# A nanobody against the Sp110 HSR domain

The binder covers a mostly helical surface on the HSR domain of the human nuclear body protein Sp110. Stretches from both ends of the domain meet an internal helix here, bordered by a few loop residues.

Target sequence: MFTMTRAMEEALFQHFMHQKLGIAYAIHKPFPFFEGLLDNSIITKRMYMESLEACRNLIPVSRVVHNILTQLERTFNLSLLVTLFSQINLREYPNLVTIYRSFKRVGA

Starting nanobody (VHH): QLQLVESGGGLVQAGGSMRLSCAASGSISDDLMGWHRQAPGKQRELVAAIFIGITYYDDSVKGRFTISRDNTKNTVYLQMNSLKVEDTAVYYCARLATKSYEFDYWGQGTQVTVSS

In silico complex, binder last:
């Protein structure tokens, strides 16, 4: 049995799962996406370094982002969404704004 | 510790409007904030929640209630319109835990009474 708080978290998680590919395509450059995740303890230093190395080896940024988001499914929490939709990320990744607006629809 | 103080409750006639306020003793800008209510003999239930601009409403209040937050005042609001007798309850503001090591923090509550 879910609490009402749990229901909101589950709906947001399900929506995150649905939007994961779109989020990855909105993240067109590594900085400041990976640094935001590291600085907010969303990813480990190992995950951060591996992601940057993948980008240096010319793996497309969107593929690196999709991989990291897939790993984060197991540890999904609302702090990921705070970090993802920070004012810095919304400014630096304009295509993320439409996705953020779709999250507002989840509780409406 | 974070303290939450509700205000704005009272008596109102059915069809009327009321705005509740919840003042926090510290920053709540990144927090999951909720308004809950408890009618006599019933379980406390979530009415509305707000998280980084994302809002959630119980079906019984959609279109009538609006949750909002003013981060410069560390205050969460619940605008209640088209009030019904069944909205009568003690309304509580809460900062809800989003991490396993956190606690929920609750205000003392404010009574809302809707008369026919």
């Amino acid at each position: 049995m879910f609490t009402m708080t749990r229901a909101m978290e589950e709906a947001l998680f399900q929506h995150f799962m649905h939007q994961k590919l779109g989020i990855a395509y909105a993240i067109h450059k590594p900085f400041p996406f990976f640094e935001g995740l590291l600085d907010n303890s969303i990813i480990t230093k190992r995950m951060y370094m591996e992601s940057l190395e993948a980008c240096r080896n010319l793996i497309p940024v969107s593929r690196v982002v999709h991989n990291i988001l897939t790993q984060l499914e197991r540890t999904f929490n609302l702090s990921l969404l705070v970090t993802l939709f920070s004012q810095i990320n919304l400014r630096e990744y304009p295509n993320l704004v439409t996705i953020y607006r779709s999250f507002k629809r989840v509780g409406a | 510790q974070l303290q939450l103080v509700e205000s704005g409750g009272g008596l109102v006639q059915a069809g009327g409007s009321m705005r509740l306020s919840c003042a926090a003793s510290g920053s709540i800008s990144d927090d999951l904030m909720g308004w809950h209510r408890q009618a006599p003999g019933k379980q406390r239930e979530l009415v509305a929640a707000i998280f980084i601009g994302i809002t959630y409403y119980d079906d019984s209040v959609k279109g009538r209630f609006t949750i909002s937050r003013d981060n410069t005042k560390n205050t969460v609001y619940l605008q209640m319109n088209s009030l019904k007798v069944e909205d009568t309850a003690v309304y509580y503001c809460a900062r809800l835990a989003t991490k396993s090591y956190e606690f929920d923090y609750w205000g003392q509550g404010t009574q809302v009474t809707v008369s026919s």

All structures and binding outcomes here are computed predictions, not measurements. Numbering runs sequentially along each chain and follows no antibody scheme. Target residues are always marked as such, and all others belong to the binder. Each step is made on the best design so far and compared with it.

## The CDR loops

In step 1, D30→F/I54→Y scores level with the starting design and is dropped. The swaps put aromatic rings in CDR1 and CDR2. Neither this variant nor the starting design can be placed reliably on the target, so contacts cannot explain the result.

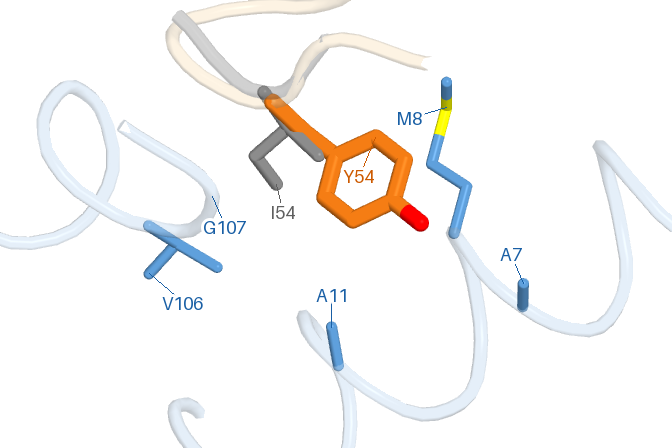
I54→Y, with the old binder laid onto the new pose, shows the old side chain in gray, the new one in orange and target A7, M8, A11, V106 and G107 in blue. These views use one predicted model apiece and draw its polar contacts as dashes; the discussion ignores those that don't recur across predictions.

Step 2, F51→D/G53→W, is predicted to bind worse. CDR2 trades a ring for a charge and a flexible glycine for the bulkiest side chain. Either could be costly, and the placement remains uncertain.

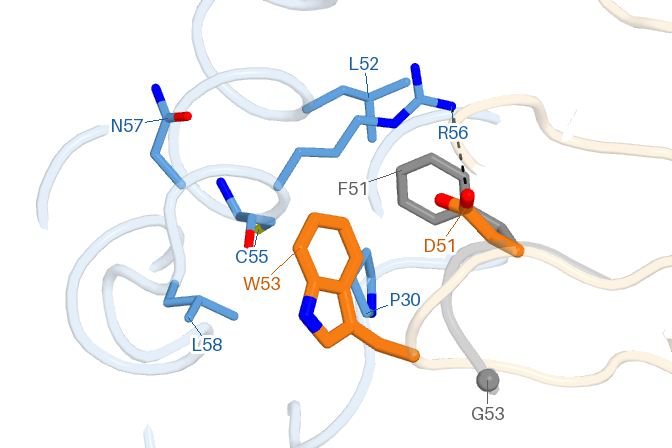
F51→D/G53→W with target P30, L52, C55 and R56, the old binder laid onto the new pose.

Step 3, I52→P/Y56→F, is disfavored by the calculation. Proline restricts the CDR2 backbone, while phenylalanine removes a hydroxyl from the same loop. Their effects cannot be separated, and no dependable pose emerges.

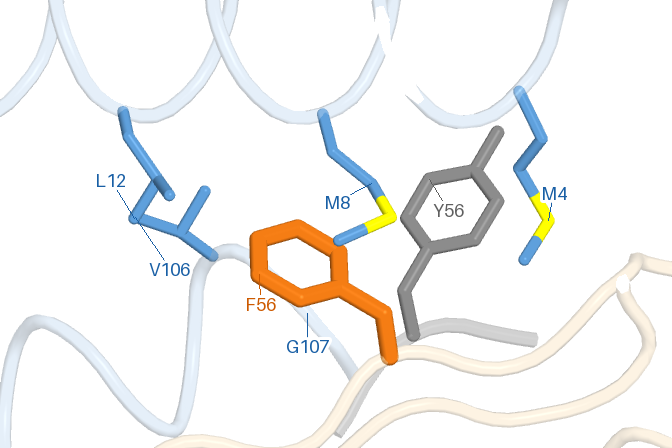
Y56→F with target M4, M8, L12, V106 and G107.

T55→N, in step 4, leaves predicted binding about the same and is not kept. This CDR2 position seems to accept another small polar residue, though the binding mode is still unresolved.

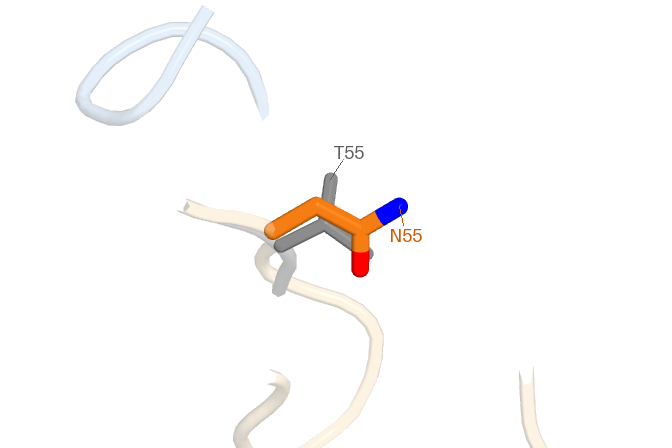
T55→N, with no target residue close enough to draw.

Step 5, G53→Y/L96→Q/T98→M, gives a predicted loss. It adds bulk in CDR2 and moves polarity from position 98 to 96 in CDR3. With three swaps and no trustworthy contacts, the cause stays open.

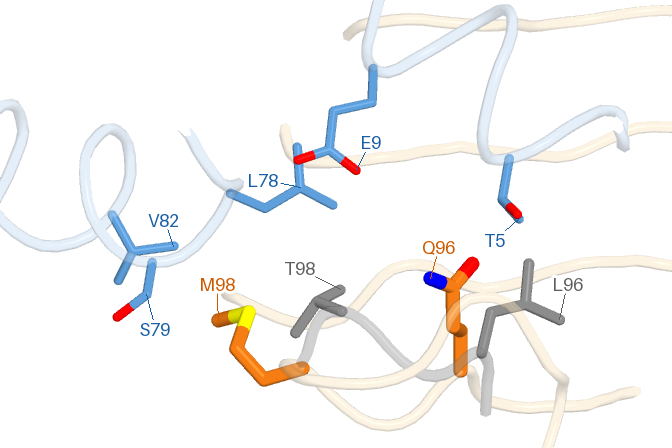
L96→Q/T98→M with target T5, E9, L78, S79 and V82.

In step 6, D58→I makes no appreciable difference to the prediction. Replacing this acid at the end of CDR2 with a hydrophobic residue does not settle the pose, and D58 stays.

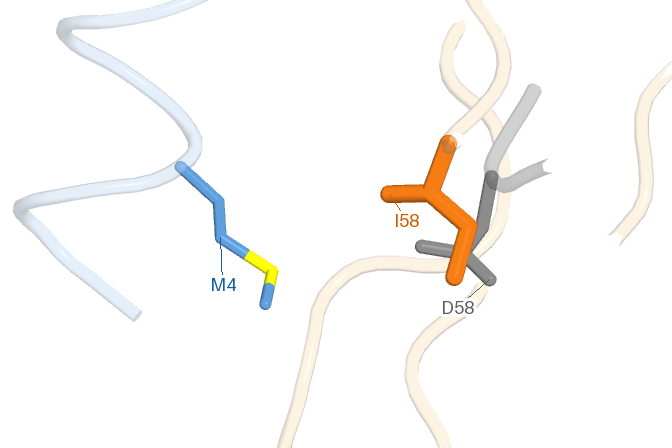
D58→I with target M4.

Step 7, L32→W/Y56→V, scores below the starting design. A CDR1 side chain grows while a CDR2 side chain shrinks, but the placement is too uncertain to show which matters.

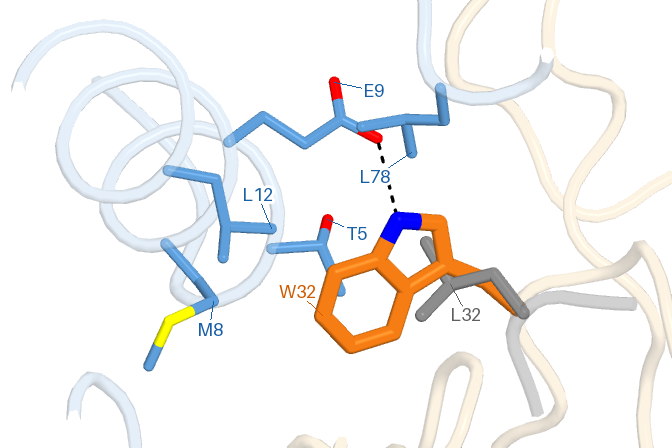
L32→W with target T5, M8, E9, L12 and L78.

G53→N, in step 8, is predicted to destabilize the complex, again without a reliable pose. All three variants that replace G53 lose ground, and this one isolates the position. CDR2 may need glycine's small size or backbone freedom. The starting design remains the best design so far.

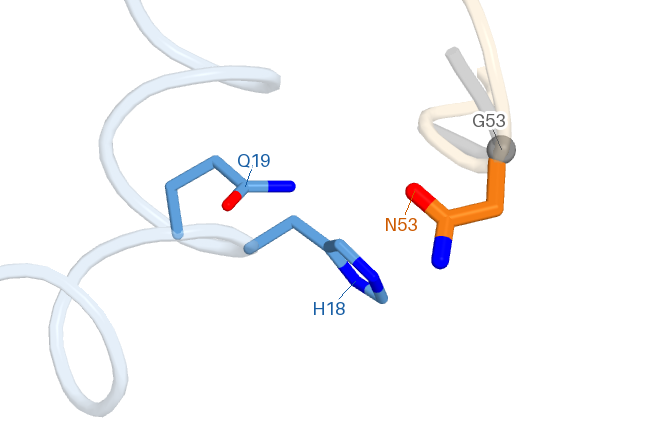
G53→N with target H18 and Q19, the old binder laid onto the new pose.

## Position 30 in CDR1

Step 9, D30→N, brings a predicted gain and becomes the best design so far. The binder now has a well-defined pose, with N30 resting against target V82. Asparagine keeps roughly the shape of aspartate without its charge, which plausibly lowers the cost of shedding water beside a hydrophobic residue. Phenylalanine also removes the charge in step 1 without a gain, so its size or the accompanying swap may matter too.

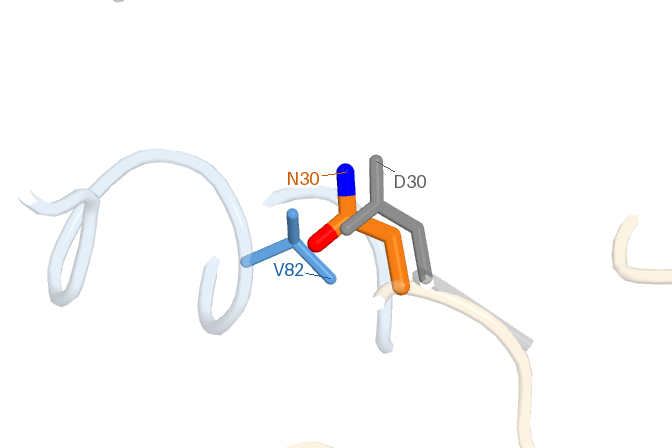
D30→N with target V82.

## CDR2 and CDR3 along the target's terminal helices

Step 10, Y57→F/F103→Y, scores about even with the N30 design and is set aside. In CDR2, Y57 grazes target M4 and G107, and F57 grazes only the latter. In CDR3, position 103 gives up a faint contact with target T5. The pose shifts, bringing A49 against target M4 and F51 against target L12, while T98 replaces Y101 at target E9. Both swapped positions appear peripheral.

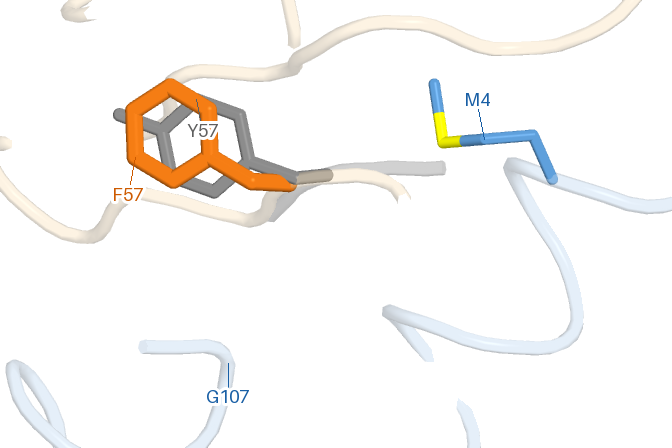
Y57→F with target M4 and G107.

In step 11, A49→D/T55→S produces a large predicted loss. Beforehand, these CDR2 residues lie just within reach of the surface, A49 at target M8 and T55 at target K104 and V106 to A108. Afterward, the binder has no reliable placement. A charge beside the hydrophobic methionine is a plausible cause, although neither swap is tested alone.

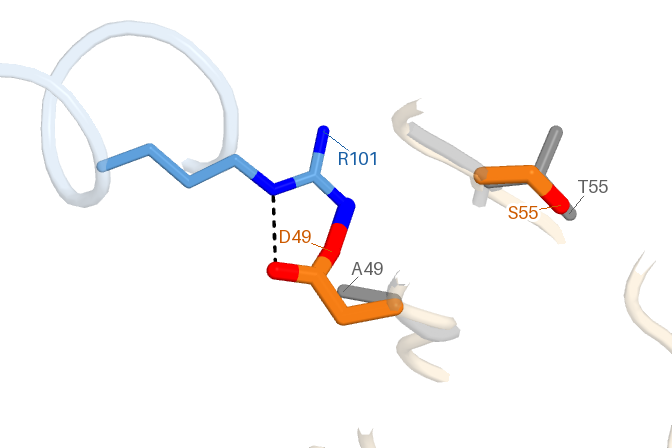
A49→D/T55→S with target R101, the old binder laid onto the new pose.

Step 12, Y57→L/Y101→R, is neither favored nor disfavored and is not carried forward. L57 keeps only a light contact with target G107. In CDR3, R101 lies against target E9 as the tyrosine does and adds a salt bridge, but it also approaches the like charge of target R6. Elsewhere, H36 and R44 meet target M1 and F51 meets target L12, while I52, I54 and Y56 lose packing with target V82, L12 and M8, respectively. These changes may cancel out.

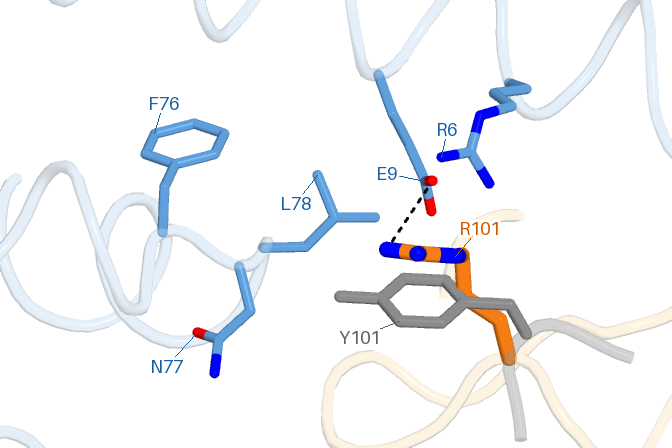
Y101→R with target R6, E9, F76, N77 and L78.

T55→Y, in step 13, is predicted to bind worse. Threonine only skims the target's C-terminal end, and with tyrosine the pose becomes uncertain. Since asparagine is tolerated here, the bulk of the ring may be the difficulty.

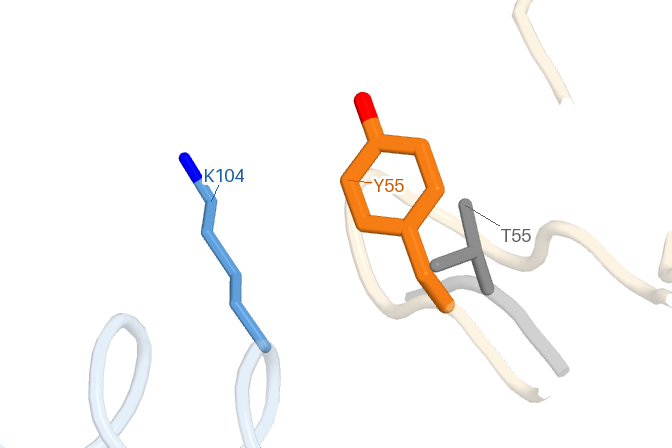
T55→Y with target K104.

Step 14, I52→F/I54→M/Y101→H, yields no clear predicted change, so the N30 design stands. I52 sits against target L81 and V82 and makes a backbone hydrogen bond to target Y100, whereas F52 spreads over target L81, F85, Y100, F103 and K104 without that bond. Position 54 moves from target L12, F103 and K104 to target M8, A11 and V106, and position 101 leaves target E9. In the shifted pose, CDR1 gains hydrogen bonds while N30, F51 and Y56 lose packing. The interface seems to be rearranged without net benefit.

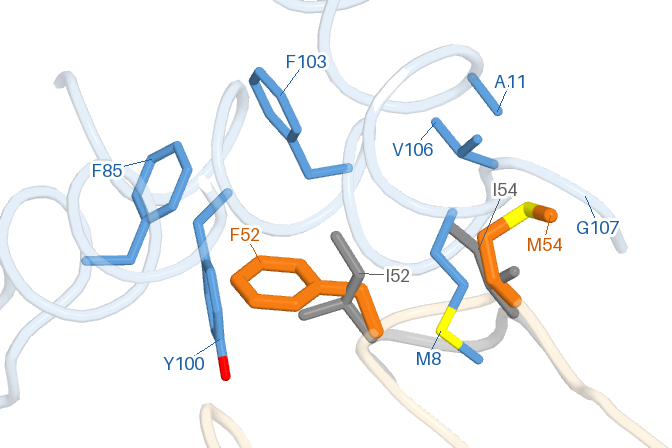
I52→F/I54→M with target M8, A11, F85, Y100, F103 and V106, the old binder laid onto the new pose.

## The surface around target M8 and V82

Step 15, N30→I/Y56→M, is favored by the calculation and carried forward. I30 contacts target V82, as asparagine does. In CDR2, Y56 lies against target A7, M8 and G107, while M56 settles against target M4 and M8. Both new side chains are nonpolar and face nonpolar partners, so either could account for the gain.

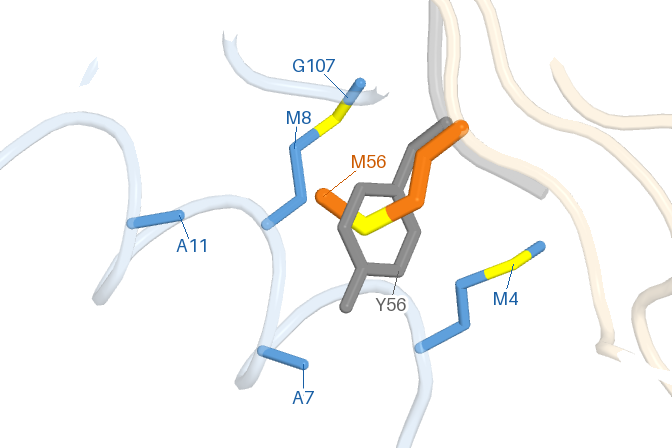
Y56→M with target M4, A7, M8, A11 and G107.

In step 16, M56→F gives a large predicted gain and is kept. The ring retains target M8 and exchanges target M4 for target L12 and G107, while Y101 picks up target T5. A rigid, nonpolar ring probably fills this patch better than flexible methionine, and it has no hydroxyl to bury as tyrosine would. F56 also appears in the predicted loss of step 3, where I52→P or the different background may mask its value.

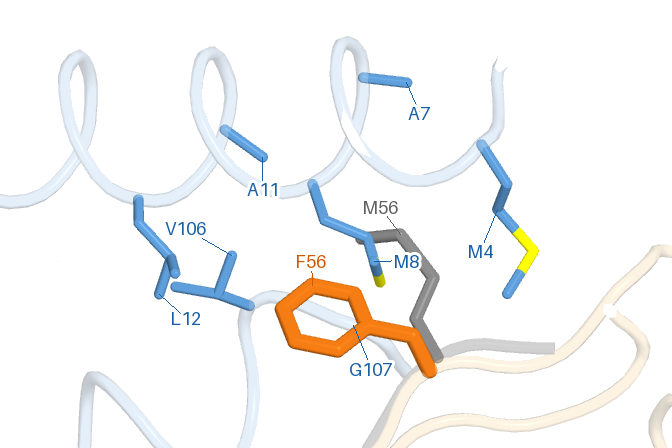
M56→F with target M4, M8, L12, V106 and G107.

Step 17, I30→N/T98→A, scores slightly above the best design so far and replaces it. Position 30 stays against target V82. In CDR3, T98 brushes target N77, L78 and S79, while the smaller A98 reaches only the serine. Y101 loses its packing with target T5. The contacts do not explain the small gain, but isoleucine appears dispensable at position 30.

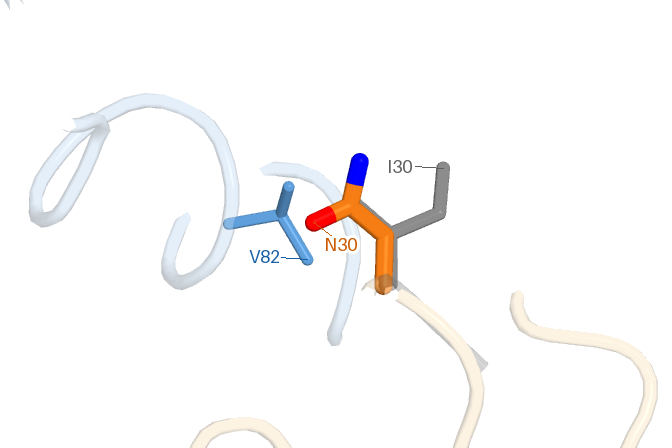
I30→N with target V82.

With T55→Q in step 18, predicted binding is essentially unchanged, and threonine stays. Glutamine adds a glancing contact with target A108 to the existing one with target G107. F51, Y101 and E102 gain packing as L32, L46 and I54 lose some. As in step 4, position 55 tolerates an amide, which fits a place at the rim of the interface.

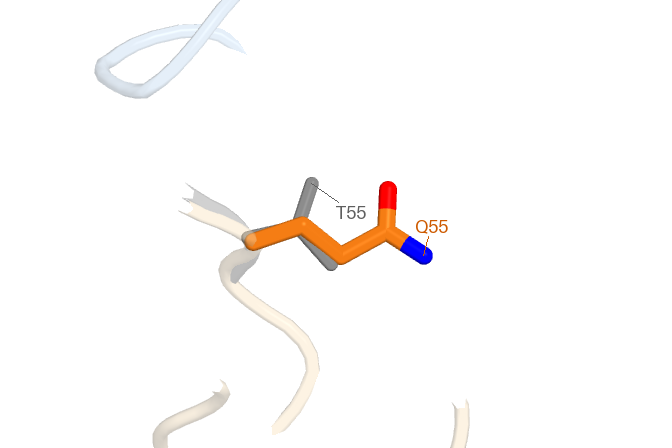
T55→Q, with no target residue close enough to draw.

## The surface around target E9 and L78

Step 19, F51→I/L96→R/K99→S, is predicted to stabilize the complex and is kept. In CDR2, I51 retains the ring's contacts with target L78 and V82 but gives up target L81. In CDR3, L96 only grazes target T5 and L78, whereas R96 forms a salt bridge with target E9. S99 lightly touches target N77 and S79, where lysine has no consistent partner.

Elsewhere, I52 trades target L81 for target F85, F56 adds target V106 and A98 adds target L78, while L46 and A49 lose their packing with target M8. Pairing the glutamate's charge is an appealing explanation, but no variant separates the three swaps.

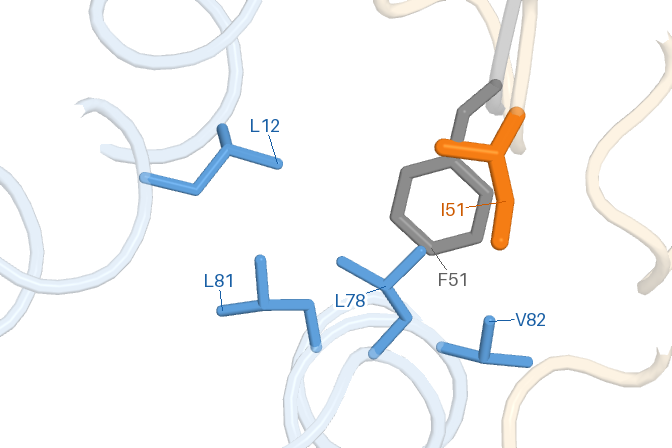
F51→I with target L12, L78, L81 and V82.

## The whole interface

The best design overall comes from step 19. It carries D30→N/F51→I/Y56→F/L96→R/T98→A/K99→S, has a confidently modelled interface and is predicted to bind far better than the starting nanobody.

Final sequence: QLQLVESGGGLVQAGGSMRLSCAASGSISNDLMGWHRQAPGKQRELVAAIIIGITFYDDSVKGRFTISRDNTKNTVYLQMNSLKVEDTAVYYCARRAASSYEFDYWGQGTQVTVSS

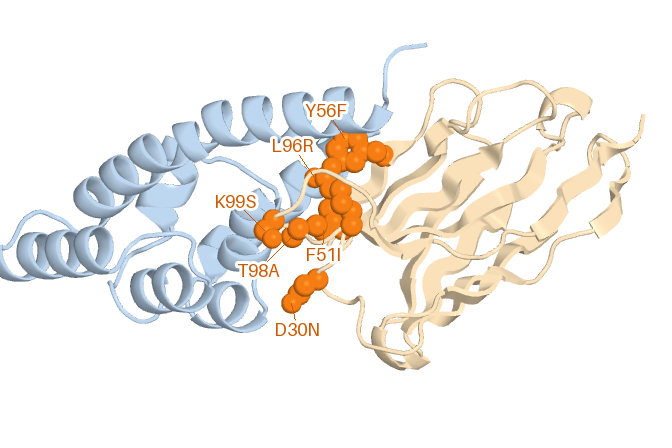
The final complex, with the target in pale blue, the binder in pale orange and the side chains that differ from the start as orange spheres.

The predictions favor a largely hydrophobic interface centered on CDR2. The clearest preference is for phenylalanine at position 56, against target M8, L12, V106 and G107. Branched nonpolar residues surround it in the final model: I51 on target L78 and V82, I52 on target V82 and F85, and I54 on target F103 and K104. I52 also makes a backbone hydrogen bond to target Y100. L32 covers target M8 and L78, and framework L46 covers target M4.

Beside target V82, the calculation favors an uncharged, medium-sized residue at position 30, such as asparagine. In CDR3, it favors a combination that includes arginine at 96, paired with target E9, and a small alanine at 98, which lies against target L78 and S79 and shares a backbone hydrogen bond with the latter. These CDR3 choices, like I51, are supported only by combined swaps.

The predictions argue against aspartate at position 30, replacing G53 and placing a bulky ring at 55. Acids at 49 or 51, proline at 52, and tryptophan at 32 with valine at 56 also appear in disfavored designs, though none is tested alone. The swaps tried at 57, 58, 101 and 103 bring no evident predicted benefit.